The target is a neutral zinc metallopeptidase from Actinomycetes.

Target sequence: MPSAGRPLASLALAATFSLAGAGGAAAVTVPEPAPVENLEQDIKTAQTATDAYWATHWNEFFTGTYTSPTVVGLYDGTNPATAPVCGGQPLGPGNAYYCPEGDYVAWDIGLMETGYLNGDAWPYLVVAHEWGHAVQYRLAEELRSQAAELQADCFAGASLFGAAADGTLVFEDGDQQELEAALTALADQTPWTKAGDHGNAAERVEAFSTGREGGPAACLPEAP

Starting minibinder sequence: MLKSFEEVKEELKEKVKDLKDFLKETNFAIFRRTLKKYGMSKYFKNTKAMFEFLKRLKEVFGV

Predicted complex (target, then binder):
Amino acid sequence: MPSAGRPLASLALAATFSLAGAGGAAAVTVPEPAPVENLEQDIKTAQTATDAYWATHWNEFFTGTYTSPTVVGLYDGTNPATAPVCGGQPLGPGNAYYCPEGDYVAWDIGLMETGYLNGDAWPYLVVAHEWGHAVQYRLAEELRSQAAELQADCFAGASLFGAAADGTLVFEDGDQQELEAALTALADQTPWTKAGDHGNAAERVEAFSTGREGGPAACLPEAP
Amino acid sequence: MLKSFEEVKEELKEKVKDLKDFLKETNFAIFRRTLKKYGMSKYFKNTKAMFEFLKRLKEVFGV
Repeated sequence: MPSAGRPLASLALAATFSLAGAGGAAAVTVPEPAPVENLEQDIKTAQTATDAYWATHWNEFFTGTYTSPTVVGLYDGTNPATAPVCGGQPLGPGNAYYCPEGDYVAWDIGLMETGYLNGDAWPYLVVAHEWGHAVQYRLAEELRSQAAELQADCFAGASLFGAAADGTLVFEDGDQQELEAALTALADQTPWTKAGDHGNAAERVEAFSTGREGGPAACLPEAP
Repeated sequence: MLKSFEEVKEELKEKVKDLKDFLKETNFAIFRRTLKKYGMSKYFKNTKAMFEFLKRLKEVFGV
């Protein structure tokens, strides 16, 4: 496994969140992971809520007209012949993408299924993060951070909790903790500092929390 | 903010011809560029503080 964290999502899959319910009405501690059709529904919920947030609130923060990215959606990254293409290359397994060339978002089915085993908030994070890149593509240069992944995490926090405040997304108890665990798992796969640095996970959680608390304005770099 | 809300509001009123009309049409990106133009960005410790100031201004002016 490269230190770039390629299979960290697989390690998080070895994970700790898959519990079968016990017998008896009072004994269930954690719901079982939902079947694939529930995953697709949670992805659709995340897409709708994230898109609606930016469509509703764009002009509070930014000029121009918000347009939705194209949703290519789930793809099989283990089959490059059928995977979407970005920059002339088929999208790979174990990841999710915003492709500026086609202005689209896509998520590998393996990534989504693996993370979903650990909590149903996983698709919310992945979708909102990639939508954060779609937002960045629409921003004037002075509004884009050089720490683009942290800014996308910040926009994800802003849009998810903004959608909750709008009533278009409902968080259940524990979803916030699931989102933080998911950020930690993804941080070890995205090395923009030296390998093995737990600061990457803390930085991503902090960026997400900044967006949650302050909205999109808190995600912008200082004015030049 | 390094100055009081009232102090910064009054400075903006001096610099923007009709502040209420400006506030009706503005968004955060335009507002922060306007603060930069007038040398007023320095009153705020970050963009979150600037946005909270804009929200409060709009409330005060009823827009």

Every structure and outcome here is computed, and none has been measured.

## Step 1: Position 32

The binder's R32 hydrogen-bonds to the backbone of target P221 and rests against A223. Should we expect R32->F to keep, gain or lose binding?

It is predicted to lose binding, so the starting design remains the parent sequence. Phenylalanine cannot make that hydrogen bond, which may explain the loss.

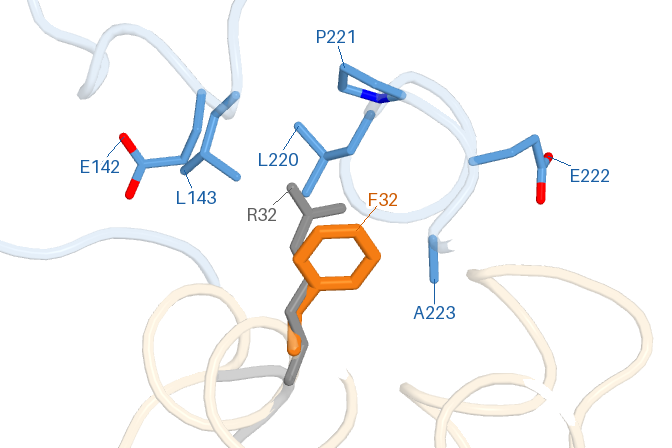
R32->F near target P221 and A223, with the old side chain gray, the new one orange and target residues blue. Here and below, any dashes link polar atoms that lie close in one sampled model; the discussion ignores those that don't recur across predictions.

## Step 2: Positions 27, 28 and 32

Binder N27 lies against target E60, F61 and F62, bonding to the F62 backbone. Binder F28 contacts target E60, F61, A217 and L220, while R32 reaches target P221. Are N27->F, F28->Y and R32->K together good or bad for binding?

Very bad, by prediction. No reliable placement emerges, and we cannot divide the blame among the changes.

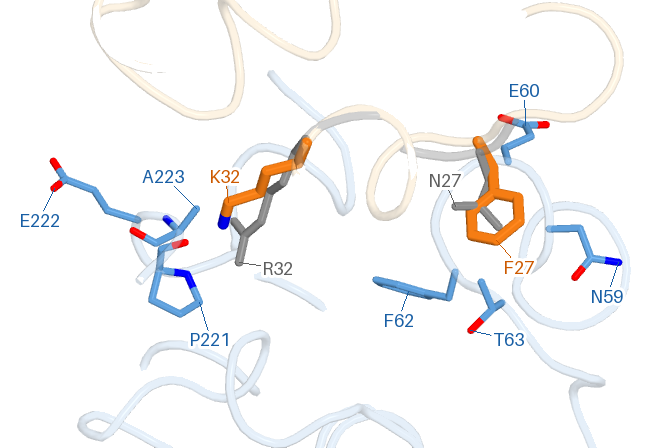
R32->K and N27->F overlaid on the parent's pose, near target F62 and P221.

## Step 3: Position 47

In the binder's fourth helix, T47 hydrogen-bonds to the backbone of target A217. Does binding survive T47->I intact?

No, predicted binding weakens sharply. Isoleucine keeps the branching but lacks the hydroxyl, suggesting that this site needs a polar group.

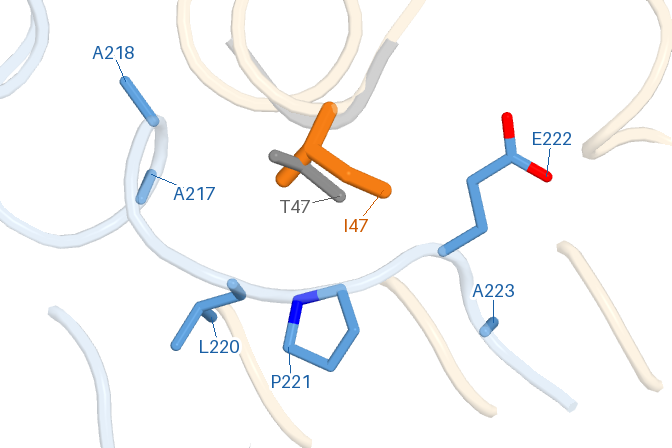
T47->I overlaid on the parent's pose, near target A217 and L220.

## Step 4: Position 28

Binder F28, in the third helix, shares a backbone hydrogen bond with target E60 and nestles against F61, A217 and L220. What is the verdict on F28->W?

Unfavorable: weaker binding is predicted. Tryptophan may be too bulky for this hydrophobic patch.

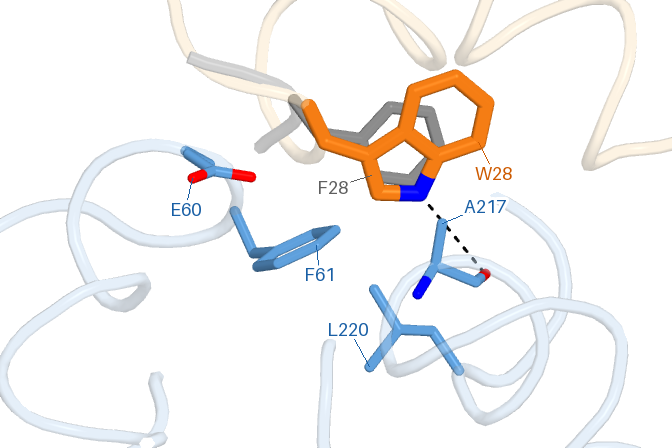
F28->W beside target F61, A217 and L220.

## Step 5: Position 29

Binder A29 meets target F61 through a hydrogen bond between their backbones. Does A29->Y reduce binding?

Yes, it is expected to. That bond needs no particular side chain, so the contacts leave the loss unexplained.

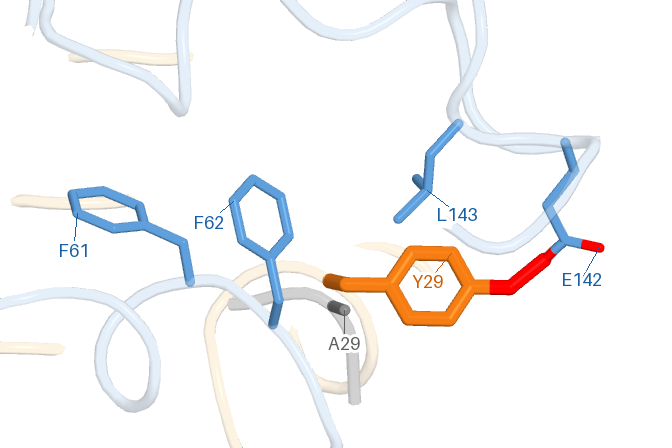
A29->Y near target F61, F62 and L143.

## Step 6: Positions 32, 48 and 51

Binder R32 bonds to target P221, K48 touches target G214 and A218, and F51 leans on target F61 and A217. What do R32->K, K48->E and F51->Y do to affinity?

They lower predicted affinity greatly. Adding a negative charge near an acidic surface could contribute, but this step does not isolate it.

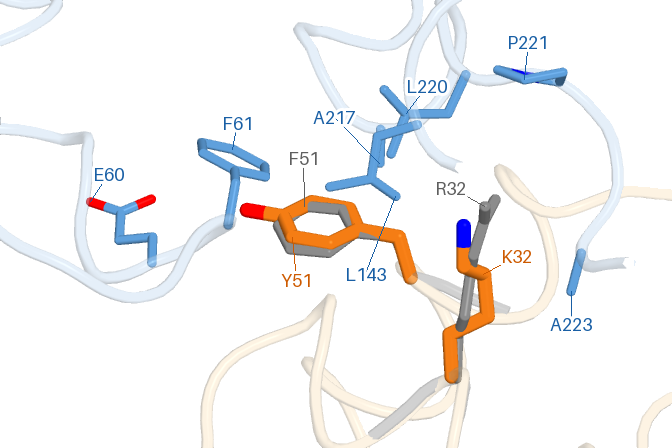
R32->K and F51->Y overlaid on the parent's pose, near target F61, A217 and P221.

## Step 7: Positions 29, 32 and 47

Binder A29, R32 and T47 bond to the target backbone at F61, P221 and A217, respectively. Would you expect A29->W, R32->M and T47->V to keep, gain or lose binding?

A heavy loss is predicted. Removing polar side chains and adding a large ring could both be costly.

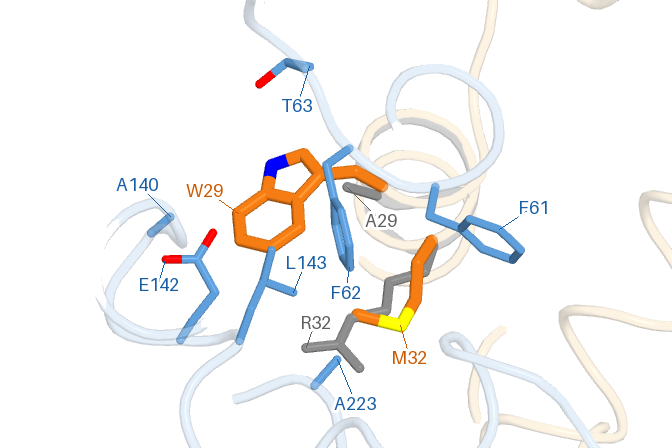
A29->W and R32->M overlaid on the parent's pose, near target F61, L143 and A223.

## Step 8: Position 51

The ring of binder F51 sits against target F61 and A217. Is F51->I good or bad for binding?

Bad, with a large computed loss. A short, branched side chain probably cannot replace the ring's broad contact with F61.

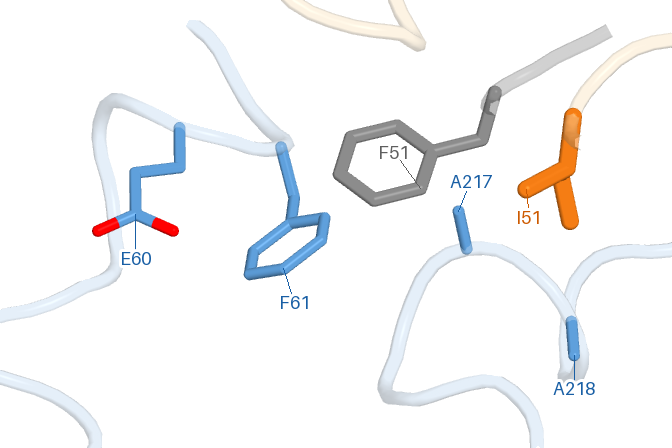
F51->I beside target F61 and A217.

## Step 9: Positions 28, 50 and 51

Binder F28 and F51 share target F61 and A217, with F28 also reaching E60 and L220. Binder M50 has no lasting target contact. Does binding survive F28->L, M50->K and F51->Y intact?

Yes, and it is predicted to improve, so this becomes the parent sequence. L28 keeps the old contacts except L220, Y51 retains its packing and adds a hydrogen bond to target E60, and K50 just grazes target E222.

Elsewhere, binder T47 trades its bond to target A217 for bonds to E222 and contact with L220, while binder K36 loses its packing against target P224. The new hydrogen bonds plausibly help, though no single change can claim the gain.

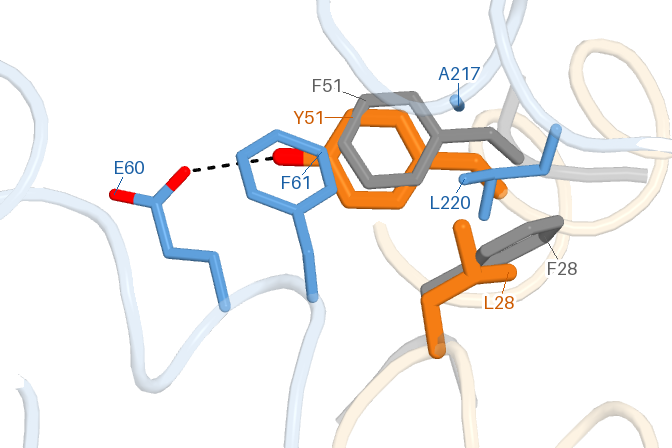
F28->L and F51->Y beside target E60, F61, A217 and L220.

## Step 10: Position 47

Binder T47 now touches target L220 and bonds to E222. What is the verdict on T47->N?

Favorable: stronger binding is predicted, and N47 joins the parent sequence. It keeps the E222 bonds, fits against target A217 and E222, and adds hydrogen bonds to the backbone of L220 and P221. An amide can both donate and accept hydrogen bonds, which likely suits this target loop.

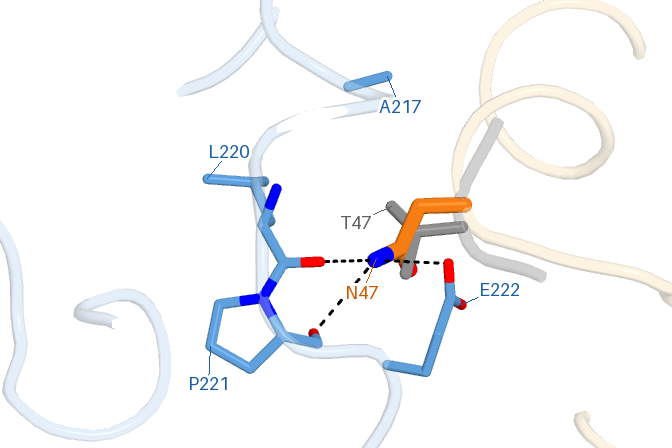
T47->N beside target A217, L220, P221 and E222.

## Step 11: Position 32

Binder R32 still bonds to the backbone of target P221. Does R32->K reduce binding?

No, predicted binding roughly holds, and the parent sequence keeps R32. Lysine only brushes target L143 and P221, so the bond seems dispensable here. Phenylalanine's earlier loss may instead reflect its shape or lack of charge.

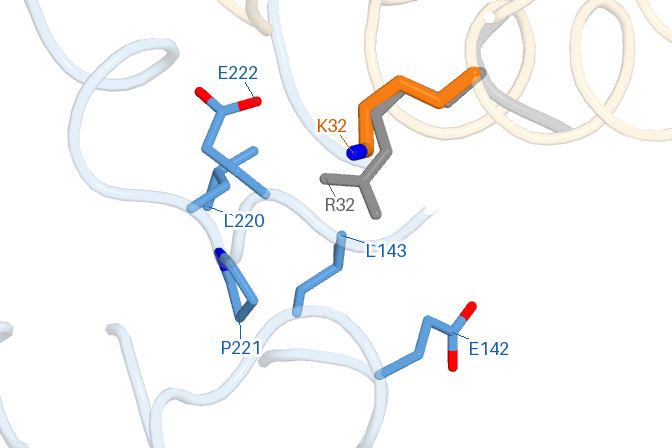
R32->K near target L143 and P221.

## Step 12: Positions 27, 36 and 48

Binder N27 lies along target E60 to F62, and K36 skims target P224. Binder K48 bonds to the backbone of target E213 and touches G214. What do N27->S, K36->R and K48->R do to affinity?

They lower it steeply in the prediction. R36 gains a salt bridge to target E142 and a bond to the P224 backbone, and R48 keeps lysine's contacts. S27, however, loses the E60 contact and the F62 hydrogen bond, making it the likeliest cause, though it is not tested alone.

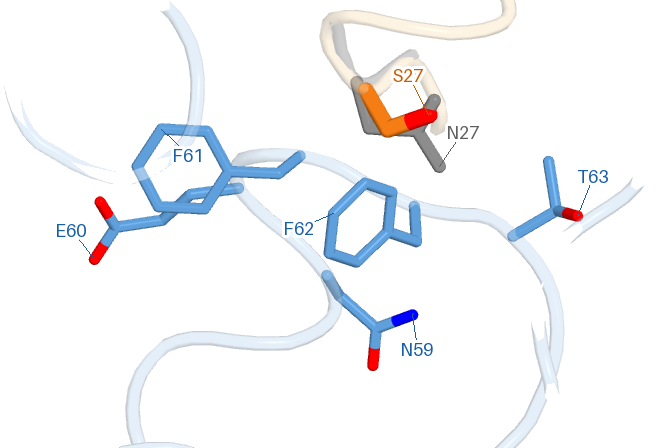
N27->S beside target E60, F61 and F62.

## Step 13: Positions 29, 47 and 51

Binder A29 bonds to target F61, N47 to the target loop from L220 to E222, and Y51 to target E60. Should A29->I, N47->F and Y51->H keep, gain or lose binding?

They are predicted to lose a great deal. I29 adds contact with target F62 and L143, and H51 keeps tyrosine's partners. F47 spreads over the loop without bonding to L220 or P221. Binder R32 also loses its bond to target P221, and R33 its salt bridge to target E142. Extra packing apparently cannot repay these polar losses.

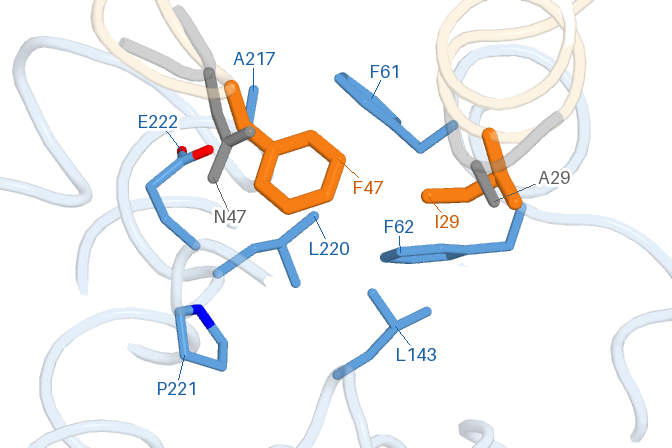
N47->F and A29->I near target F62, L143, L220 and P221.

## Step 14: Position 47

Binder N47 hydrogen-bonds to target L220, P221 and E222. Is N47->F alone good or bad for binding?

Bad: modelled binding falls sharply. This change suffices for a large loss, supporting the idea that the amide's bonds matter.

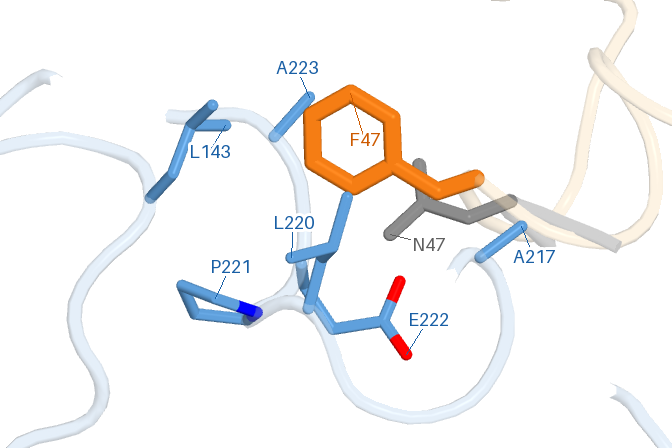
N47->F near target L220, P221 and E222.

## Step 15: Position 51

Binder Y51 bonds to target E60 and rests on F61 and A217. Does binding survive Y51->K intact?

No, it is predicted to weaken greatly. Lysine might pair with E60, but like isoleucine it lacks the ring this patch seems to favor.

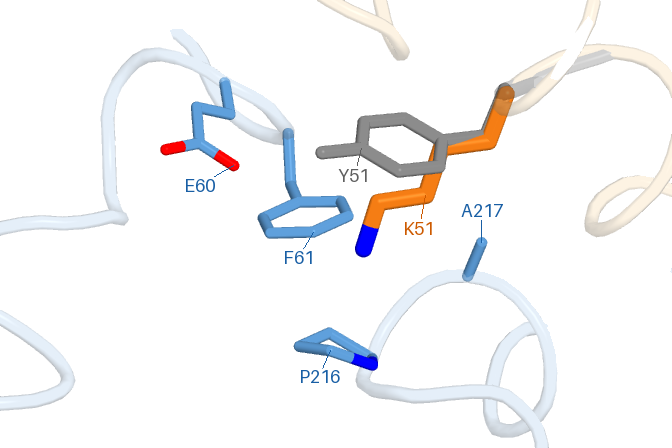
Y51->K overlaid on the parent's pose, near target E60, F61 and A217.

## Step 16: Position 28

Binder L28 tucks against target F61 and A217, with its backbone bonded to E60. What is the verdict on L28->Q?

Unfavorable: much weaker binding is expected. Glutamine is similar in size, so the likely cost is burying a polar amide against a hydrophobic surface.

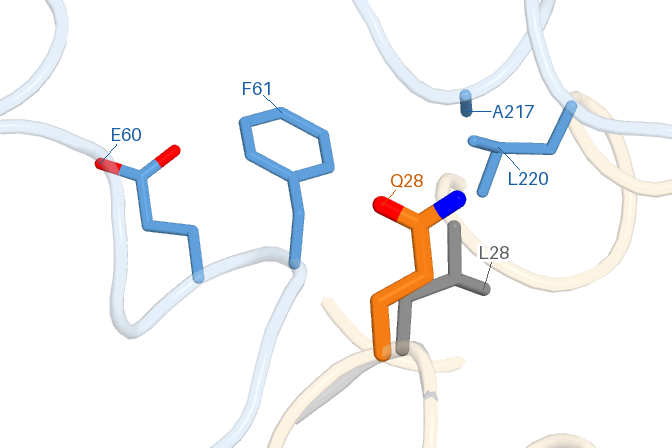
L28->Q overlaid on the parent's pose, near target E60, F61 and A217.

## Step 17: Position 48

Binder K48 bonds to the backbone of target E213 and lies against G214. Does K48->P reduce binding?

Yes, the predicted drop is large. Proline cannot supply lysine's hydrogen bond and may also distort the binder's fourth helix.

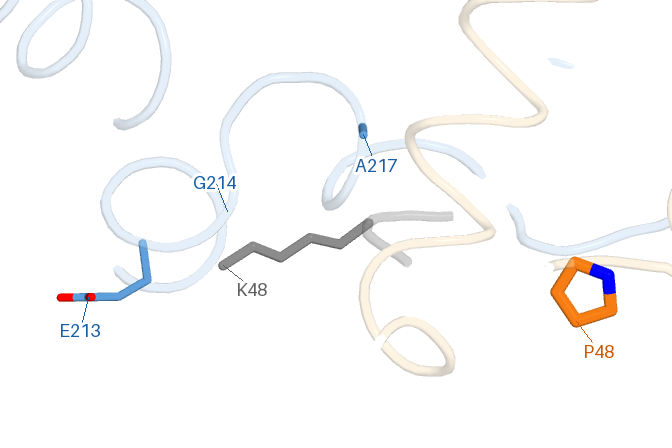
K48->P overlaid on the parent's pose, near target E213 and G214.

## What this target wants

The best design comes from step 10 and carries F28->L, T47->N, M50->K and F51->Y. It is predicted to bind far better than the start, with a confidently modelled interface.

Final sequence: MLKSFEEVKEELKEKVKDLKDFLKETNLAIFRRTLKKYGMSKYFKNNKAKYEFLKRLKEVFGV

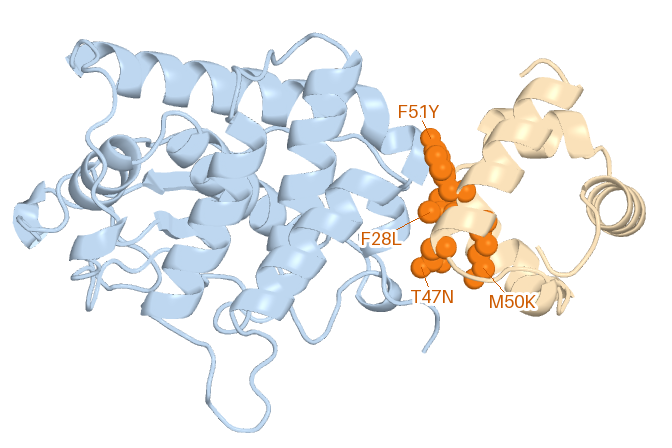
The final complex, with the target pale blue, the binder pale orange and side chains that differ from the start as orange spheres.

The predictions favor hydrophobic packing on target F61 and A217, surrounded by hydrogen bonds. At binder position 28, that means a moderately sized nonpolar residue such as leucine. At 51 it means an aromatic ring, with tyrosine also reaching target E60. Position 47 favors a small polar side chain, best of those tried asparagine, to engage the target loop from L220 to E222.

Binder N27, A29, R33 and K48 seem worth keeping, and position 32 accepts arginine or lysine. The predictions discourage tryptophan or glutamine at 28, bulky residues at 29, phenylalanine at 32, hydrophobic residues at 47, proline at 48 and loss of the ring at 51.